# A nanobody against a bacterial heme-binding protein

The starting design is a nanobody that lies across the strands and an adjacent helix of its target, a heme-binding protein from Pseudomonadota.

Target sequence: MGLNLAIAITDDGGHLIAFERADATPFLAAEVAINKAWTAASFGLDTMIWNQVVAQPATAPLANHPRVMPVGGGVPIVVGGRVVGGIGISGGAAQQDHDMAVAALEAAGLEVSK

Starting nanobody: QVQLQESGGGLVQPGGSLRLSCAASGRTFSIFFASWFRQAPGKEREFVAVALGGGDHAFYADSVQGRFTVSRDDAKNTVYLQMNSLKPEDTAVYYCAILVVRGGKLSYDYWGQGTQVTVSA

Modelled complex:
Amino acid sequence: MGLNLAIAITDDGGHLIAFERADATPFLAAEVAINKAWTAASFGLDTMIWNQVVAQPATAPLANHPRVMPVGGGVPIVVGGRVVGGIGISGGAAQQDHDMAVAALEAAGLEVSK
Amino acid sequence: QVQLQESGGGLVQPGGSLRLSCAASGRTFSIFFASWFRQAPGKEREFVAVALGGGDHAFYADSVQGRFTVSRDDAKNTVYLQMNSLKPEDTAVYYCAILVVRGGKLSYDYWGQGTQVTVSA
Repeated sequence: MGLNLAIAITDDGGHLIAFERADATPFLAAEVAINKAWTAASFGLDTMIWNQVVAQPATAPLANHPRVMPVGGGVPIVVGGRVVGGIGISGGAAQQDHDMAVAALEAAGLEVSK
Repeated sequence: QVQLQESGGGLVQPGGSLRLSCAASGRTFSIFFASWFRQAPGKEREFVAVALGGGDHAFYADSVQGRFTVSRDDAKNTVYLQMNSLKPEDTAVYYCAILVVRGGKLSYDYWGQGTQVTVSA
């Protein structure tokens, strides 16, 4: 089954620097991909892990931030141990989006945390 | 599928310069990452440089910082590595890797055959 994806790259300040989607990609997925990249770049933390962070009572209010997207598919881009940006992918299930983001970084020869 | 071809290597004296090219074949597409790696005989492949998005966000290994520059020419679907002030320790086969997105689909296009750079006194 083919997926209709949205794919976004941000810099380390969370600014969008690359974006593309399929024509059939639902419009929400475009904004979600952008916010996943932003969210991952902010603290250098996968949005899959952010999902766990916002499940805790002390940090649950972070899910109310208009840009925090605590759904798998966002991964920080790391060079030399420093976060230099984020990648965000949306259009599949959260685990699929996460795995695609990791694969993209690995294919480019970049560090993937953990 | 996108095919990559590295070129521009050669023999050069210390202090010299070379410009490597990484040409991607195929129709118009967006380059999201462009990275360069190198592998010297008997050593592990090592990261050299990466450019994110349109190329203004480039990052380098400490060993090449200030000497190497990544750039690109979107009209030619080509990524460049400008190598200045070359040293014998830069001797290696150089490879490029590009993440390409077209029509909302990822294409994981990996390094080609590489191009040899030899820096000898």

Numbering is sequential along each chain. In CDR1, F32 rests on target I7 and I9, F33 reaches from the strands to the helix, and S35 hydrogen-bonds to the backbone of target A108. CDR2 covers target I17, I77 and V84, while CDR3 spans from target E20 to the helix. All structures and binding effects here are computed estimates that await experimental confirmation.

## CDR2 and the target's strands

The first mutant combines L52E, R102Y and Y110R, and the predicted outcome is a decline in binding. Binder L52 originally lies against target I77 and V84, where a glutamate would plausibly be costly to bury. The mutant has no reliable placement, so that explanation remains an inference.

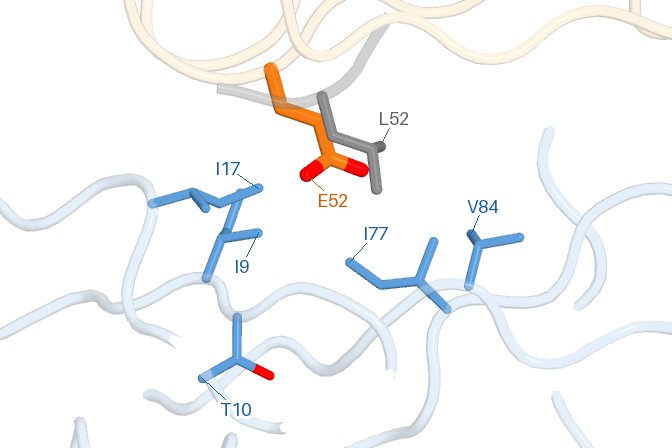
L52E near target I17, I77 and V84, with the old side chain gray, the new one orange and target residues blue. In every panel, a dashed line is a polar contact in that particular model; the description keeps to bonds found in a majority of the models.

If H57Y, F59W, G103S and Y108N are tested together, they should come out behind the running best, still the starting design. They replace the side chains that hydrogen-bond to target D11 (binder H57) and the backbone of target M100 (binder Y108). The mutant's pose is too uncertain to show any compensation.

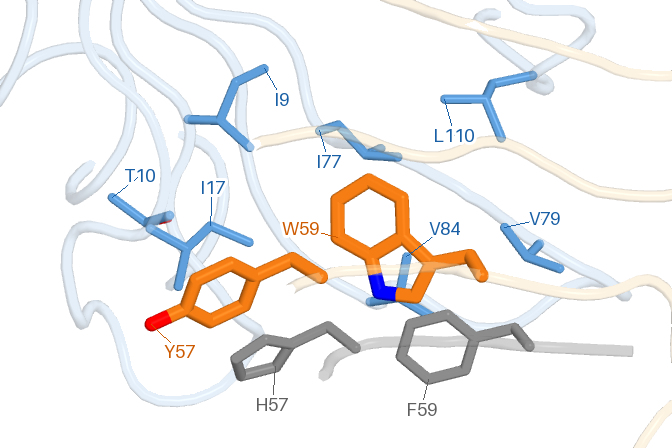
F59W and H57Y beside target I17, V79 and V84.

## CDR3, the helix and the target's N terminus

According to the prediction, K105Y with L106M makes the binder better at holding the target, and both are carried forward. Where leucine touches target I7, methionine also reaches I89 and M100. Binder Y105 finds no lasting partner, so the longer, flexible methionine is an attractive explanation, though it is not tested alone.

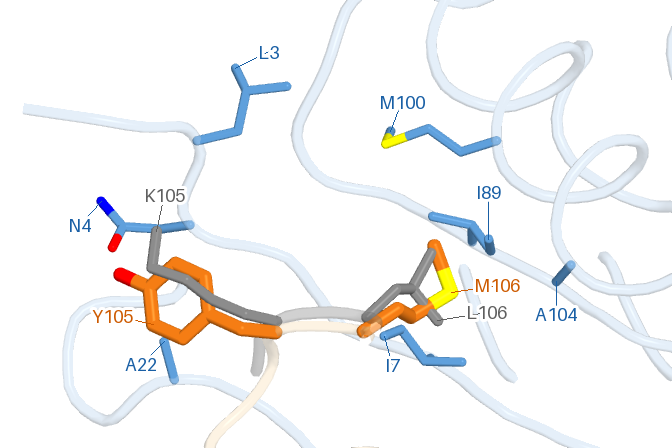
L106M and K105Y with target L3, I7, I89 and M100.

H57V with M106W makes predicted binding much weaker, and no dependable pose emerges. A rigid indole may not fit where methionine lies among target I7, I89 and M100, and valine may fall short of target I17, which binder H57 touches.

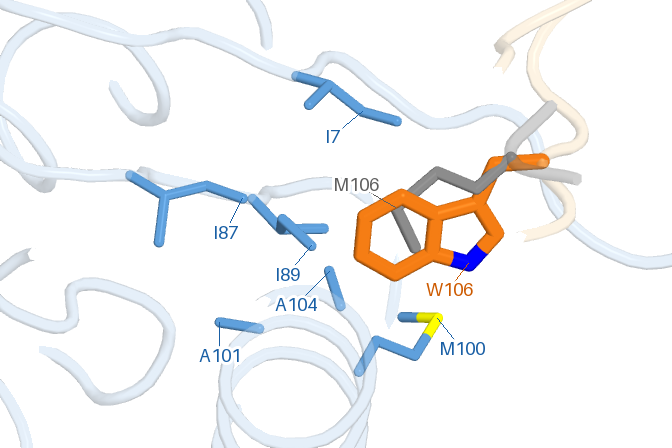
M106W among target I7, I89, M100 and A104.

The model suggests that S30R, L52V and M106L leave affinity far higher than before, making this the running best. Binder R30 turns serine's hydrogen bond with target E20 into a salt bridge, pairing opposite charges. The side chain at binder position 52 trades target I77 for I17, and the restored L106 keeps only target M100. The pose shifts, bringing binder F59 onto target I9 and I77, so the gain may reflect new seating as well as charge.

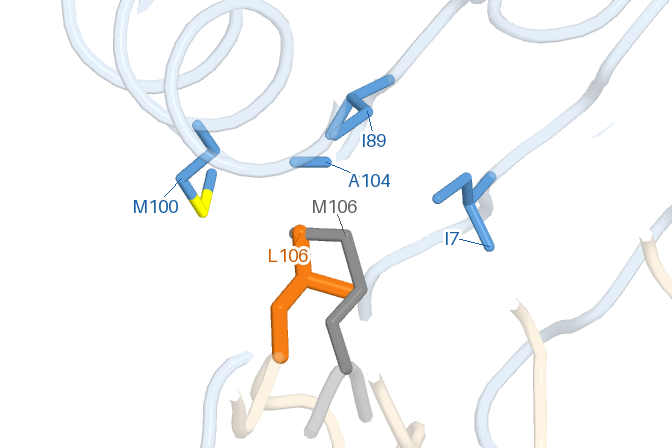
M106L beside target I7, I89 and M100.

Judged against the running best, G103P with Y105K confers greatly diminished predicted binding. Binder Y105 rests on target G2, whereas lysine only grazes target L3 and L5. Position 103 hardly meets the target in either form, so contacts explain little; proline may restrict a loop shape that glycine allows.

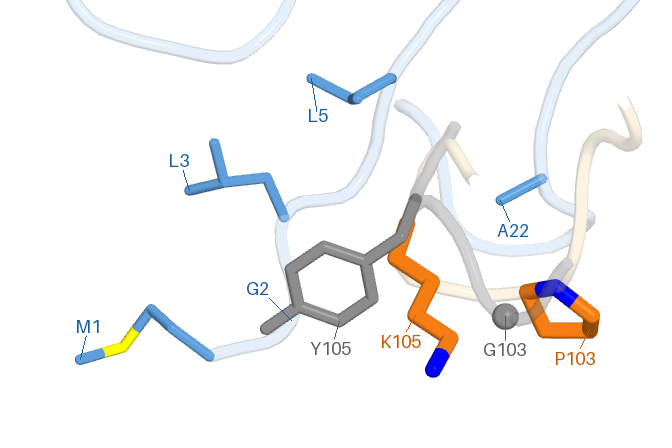
Y105K and G103P near target G2, L3, L5 and A22.

## CDR1 between strand and helix

The next mutant carries R30N and F33Y, and the computed outcome is a steep decline. Asparagine still touches target E20 but cannot form a salt bridge. Binder Y33 gains hydrogen bonds to the backbone of target A104 and A108 but leaves target I9. The new bonds apparently do not repay the lost charge pairing and nonpolar contact.

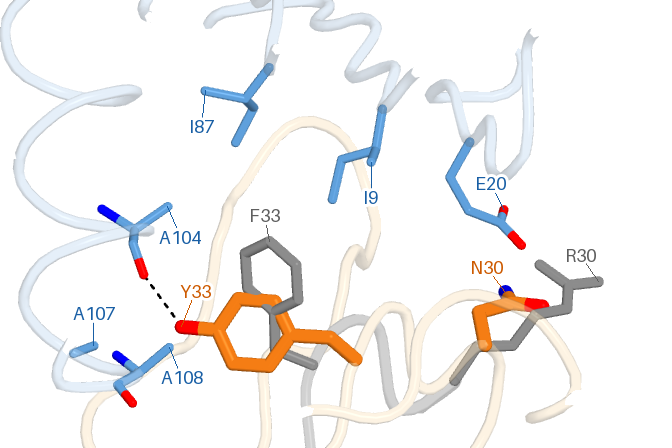
F33Y and R30N with target I9, E20, A104 and A108.

A mutant with F32I, S35V, H57F and L106M should fall far behind the running best. It cannot be placed with confidence. Valine lacks the hydroxyl that binder S35 offers the backbone of target A108, and isoleucine may cover less of the strands than binder F32 does.

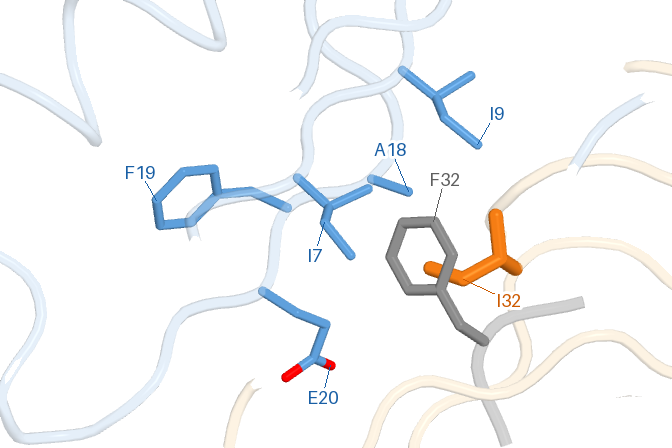
F32I over target I7, I9, A18, F19 and E20.

## The flanks formed by CDR2 and CDR3

G53I and L99H are predicted to make the binder much worse at holding the target. Binder I53 gains contact with target A18, but position 99 moves from target A104 to A107, and binder F32, F37 and Y108 each lose some packing. Polar histidine may be a poor partner for this alanine-rich helix face.

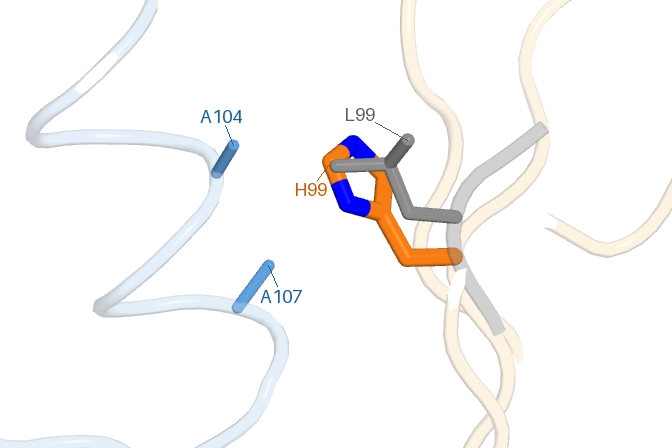
L99H beside target A104 and A107.

Together, V52L, R102S and Y105R make modelled binding much weaker. Binder R105 hydrogen-bonds to target N4 and the backbone of L3, while binder S102 merely brushes target E20. Leucine regains target I77 as the pose shifts and binder F59 leaves target I9 and I77. This partial return to the earlier seating may outweigh the added bonds.

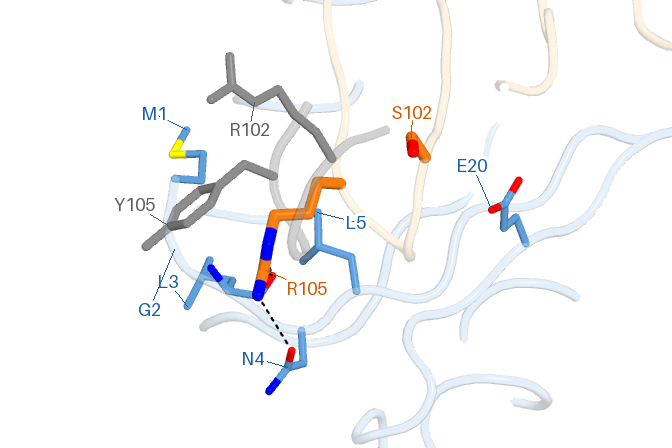
Y105R and R102S near target L3, N4 and E20.

The model puts affinity far lower with V50I, F59A, Y105I and L106V, and gives no trustworthy pose. In the running best, binder F59 covers target I9, I17, I77, V84 and L110. Alanine's methyl group cannot span that hydrophobic patch, which probably contributes to the loss.

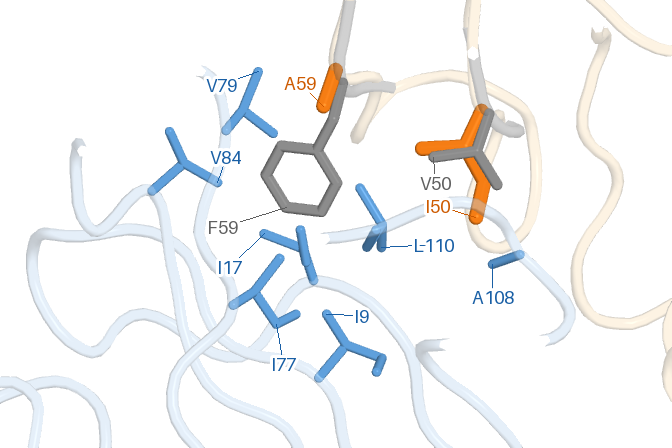
F59A and V50I, laid onto the earlier design's pose, near target I17, I77, V84 and L110.

Relative to the running best, L99I, V101F, G103W and G104I confer diminished predicted binding. Binder F101 keeps valine's contact with target E20 and adds L5, I7 and R21, while binder I99 trades target A104 for A107 and A108. The residues replacing the glycines scarcely engage the target. Contacts alone do not explain the decline, though lost loop flexibility might.

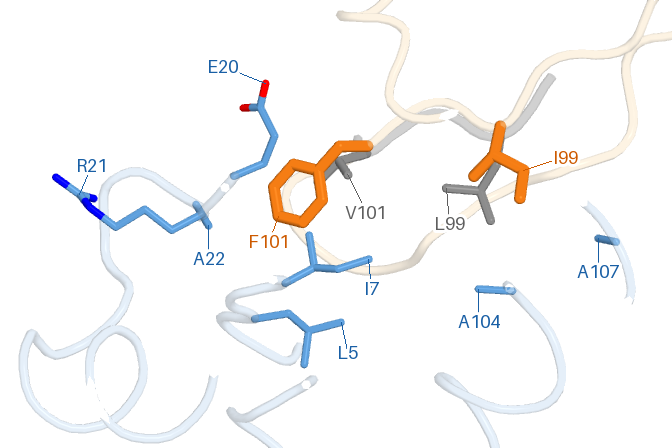
V101F and L99I with target L5, I7, E20, R21 and A107.

Another mutant brings F32L, F59W, L99V and Y105K. The predicted outcome is an improvement, and it becomes the running best. Binder L32 retains only target I7 and I9, the broad indole of W59 covers target I17, I77, V84 and L110, and V99 exchanges target A104 for A107 and A108. Binder F33 gains target L105 and L110, so smaller neighbours may let it settle more closely. Both F59W and Y105K also occur in earlier losing mutants, a reminder that a group's outcome cannot be assigned to each member.

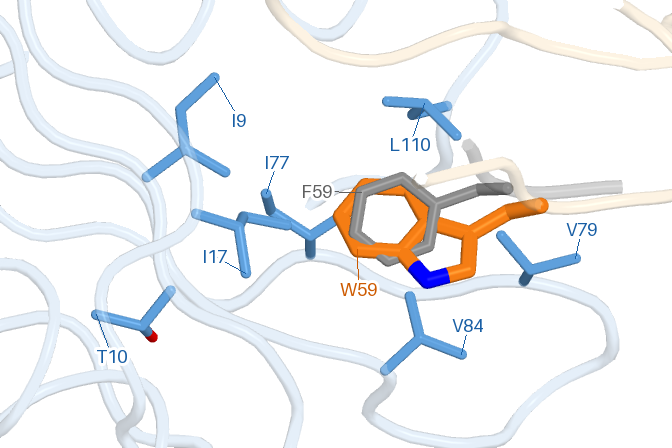
F59W against target I17, I77, V84 and L110.

## The surroundings of binder position 33

If R30Y, F33I, S35M and G103M are tested, they should trail the running best by a wide margin. No convincing pose is found. The mutations remove the charge facing target E20, the ring between target I9 and L105, and the hydroxyl bonded to target A108, and any of these losses could matter.

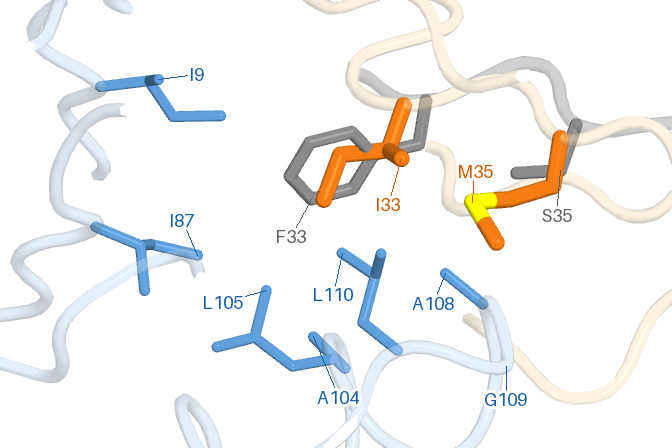
F33I and S35M near target I9, L105, A108 and L110.

According to the prediction, R30K, L32Y, F33T and L106I leave the binder much worse at holding the target. Lysine keeps the charge but has no steady partner. The pose shifts, taking binder Y32 to target G44 and V78 and binder I106 to target P76 and V78. Small, polar threonine may be unable to anchor the original site as phenylalanine does.

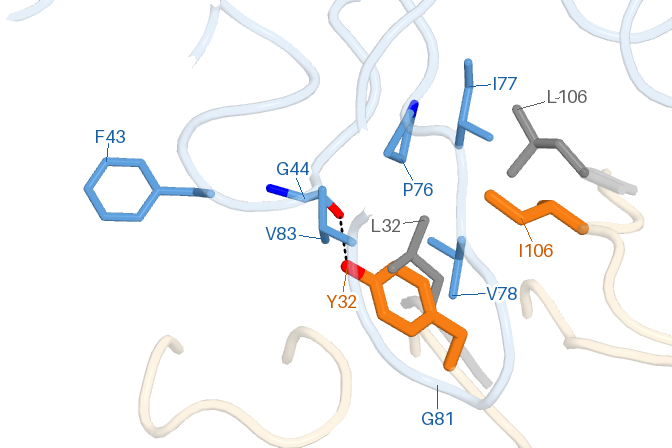
L32Y and L106I near target G44, P76 and V78, with the old binder laid onto the new pose.

F33Y, V52W, G103S and L106F make computed binding much weaker. The nanobody sits differently: Y33 hydrogen-bonds to target D46, W52 lies on target F43 and L45, and F106 leaves target I7, M100 and A104 for a patch around V75 and P76. The larger rings may be too bulky for the previous arrangement.

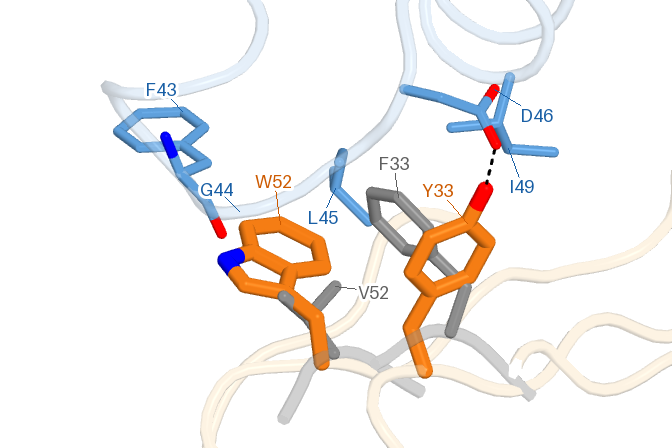
F33Y and V52W near target F43, L45, D46 and I49, with the old binder laid onto the new pose.

## What the target asks of a binder

The best design overall differs from the start by S30R, F32L, L52V, F59W and L99V. It is predicted to bind far better, with a confidently modelled interface.

Final nanobody: QVQLQESGGGLVQPGGSLRLSCAASGRTFRILFASWFRQAPGKEREFVAVAVGGGDHAWYADSVQGRFTVSRDDAKNTVYLQMNSLKPEDTAVYYCAIVVVRGGKLSYDYWGQGTQVTVSA

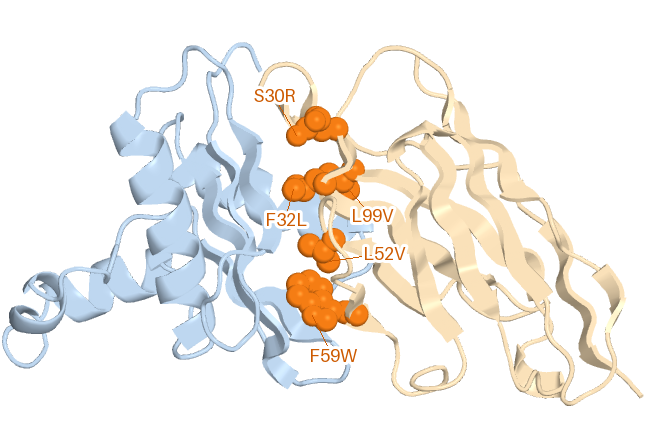
The whole final complex, with the target pale blue, the binder pale orange and side chains that differ from the start as orange spheres.

The predictions favor a hydrophobic core with phenylalanine at binder position 33, bridging strands and helix, and a large aromatic residue at 59 over target I17, I77, V84 and L110. Modest aliphatic side chains surround it: binder L32 and V52 on the strands, V99 on the helix, and L106 between target I7 and M100. Polar groups have specific partners, with binder R30 pairing with target E20, binder D62 with target R82, and binder S35 with the backbone of target A108.

The predictions disfavor combinations that replace binder F33, strip the ring from position 59, put polar residues at 52 or 99, crowd 106 with an aromatic ring, or replace the CDR3 glycines. Extra hydrogen bonds do not rescue mutants that give up core packing. Because every mutant carries several mutations, these preferences are inferred from combinations.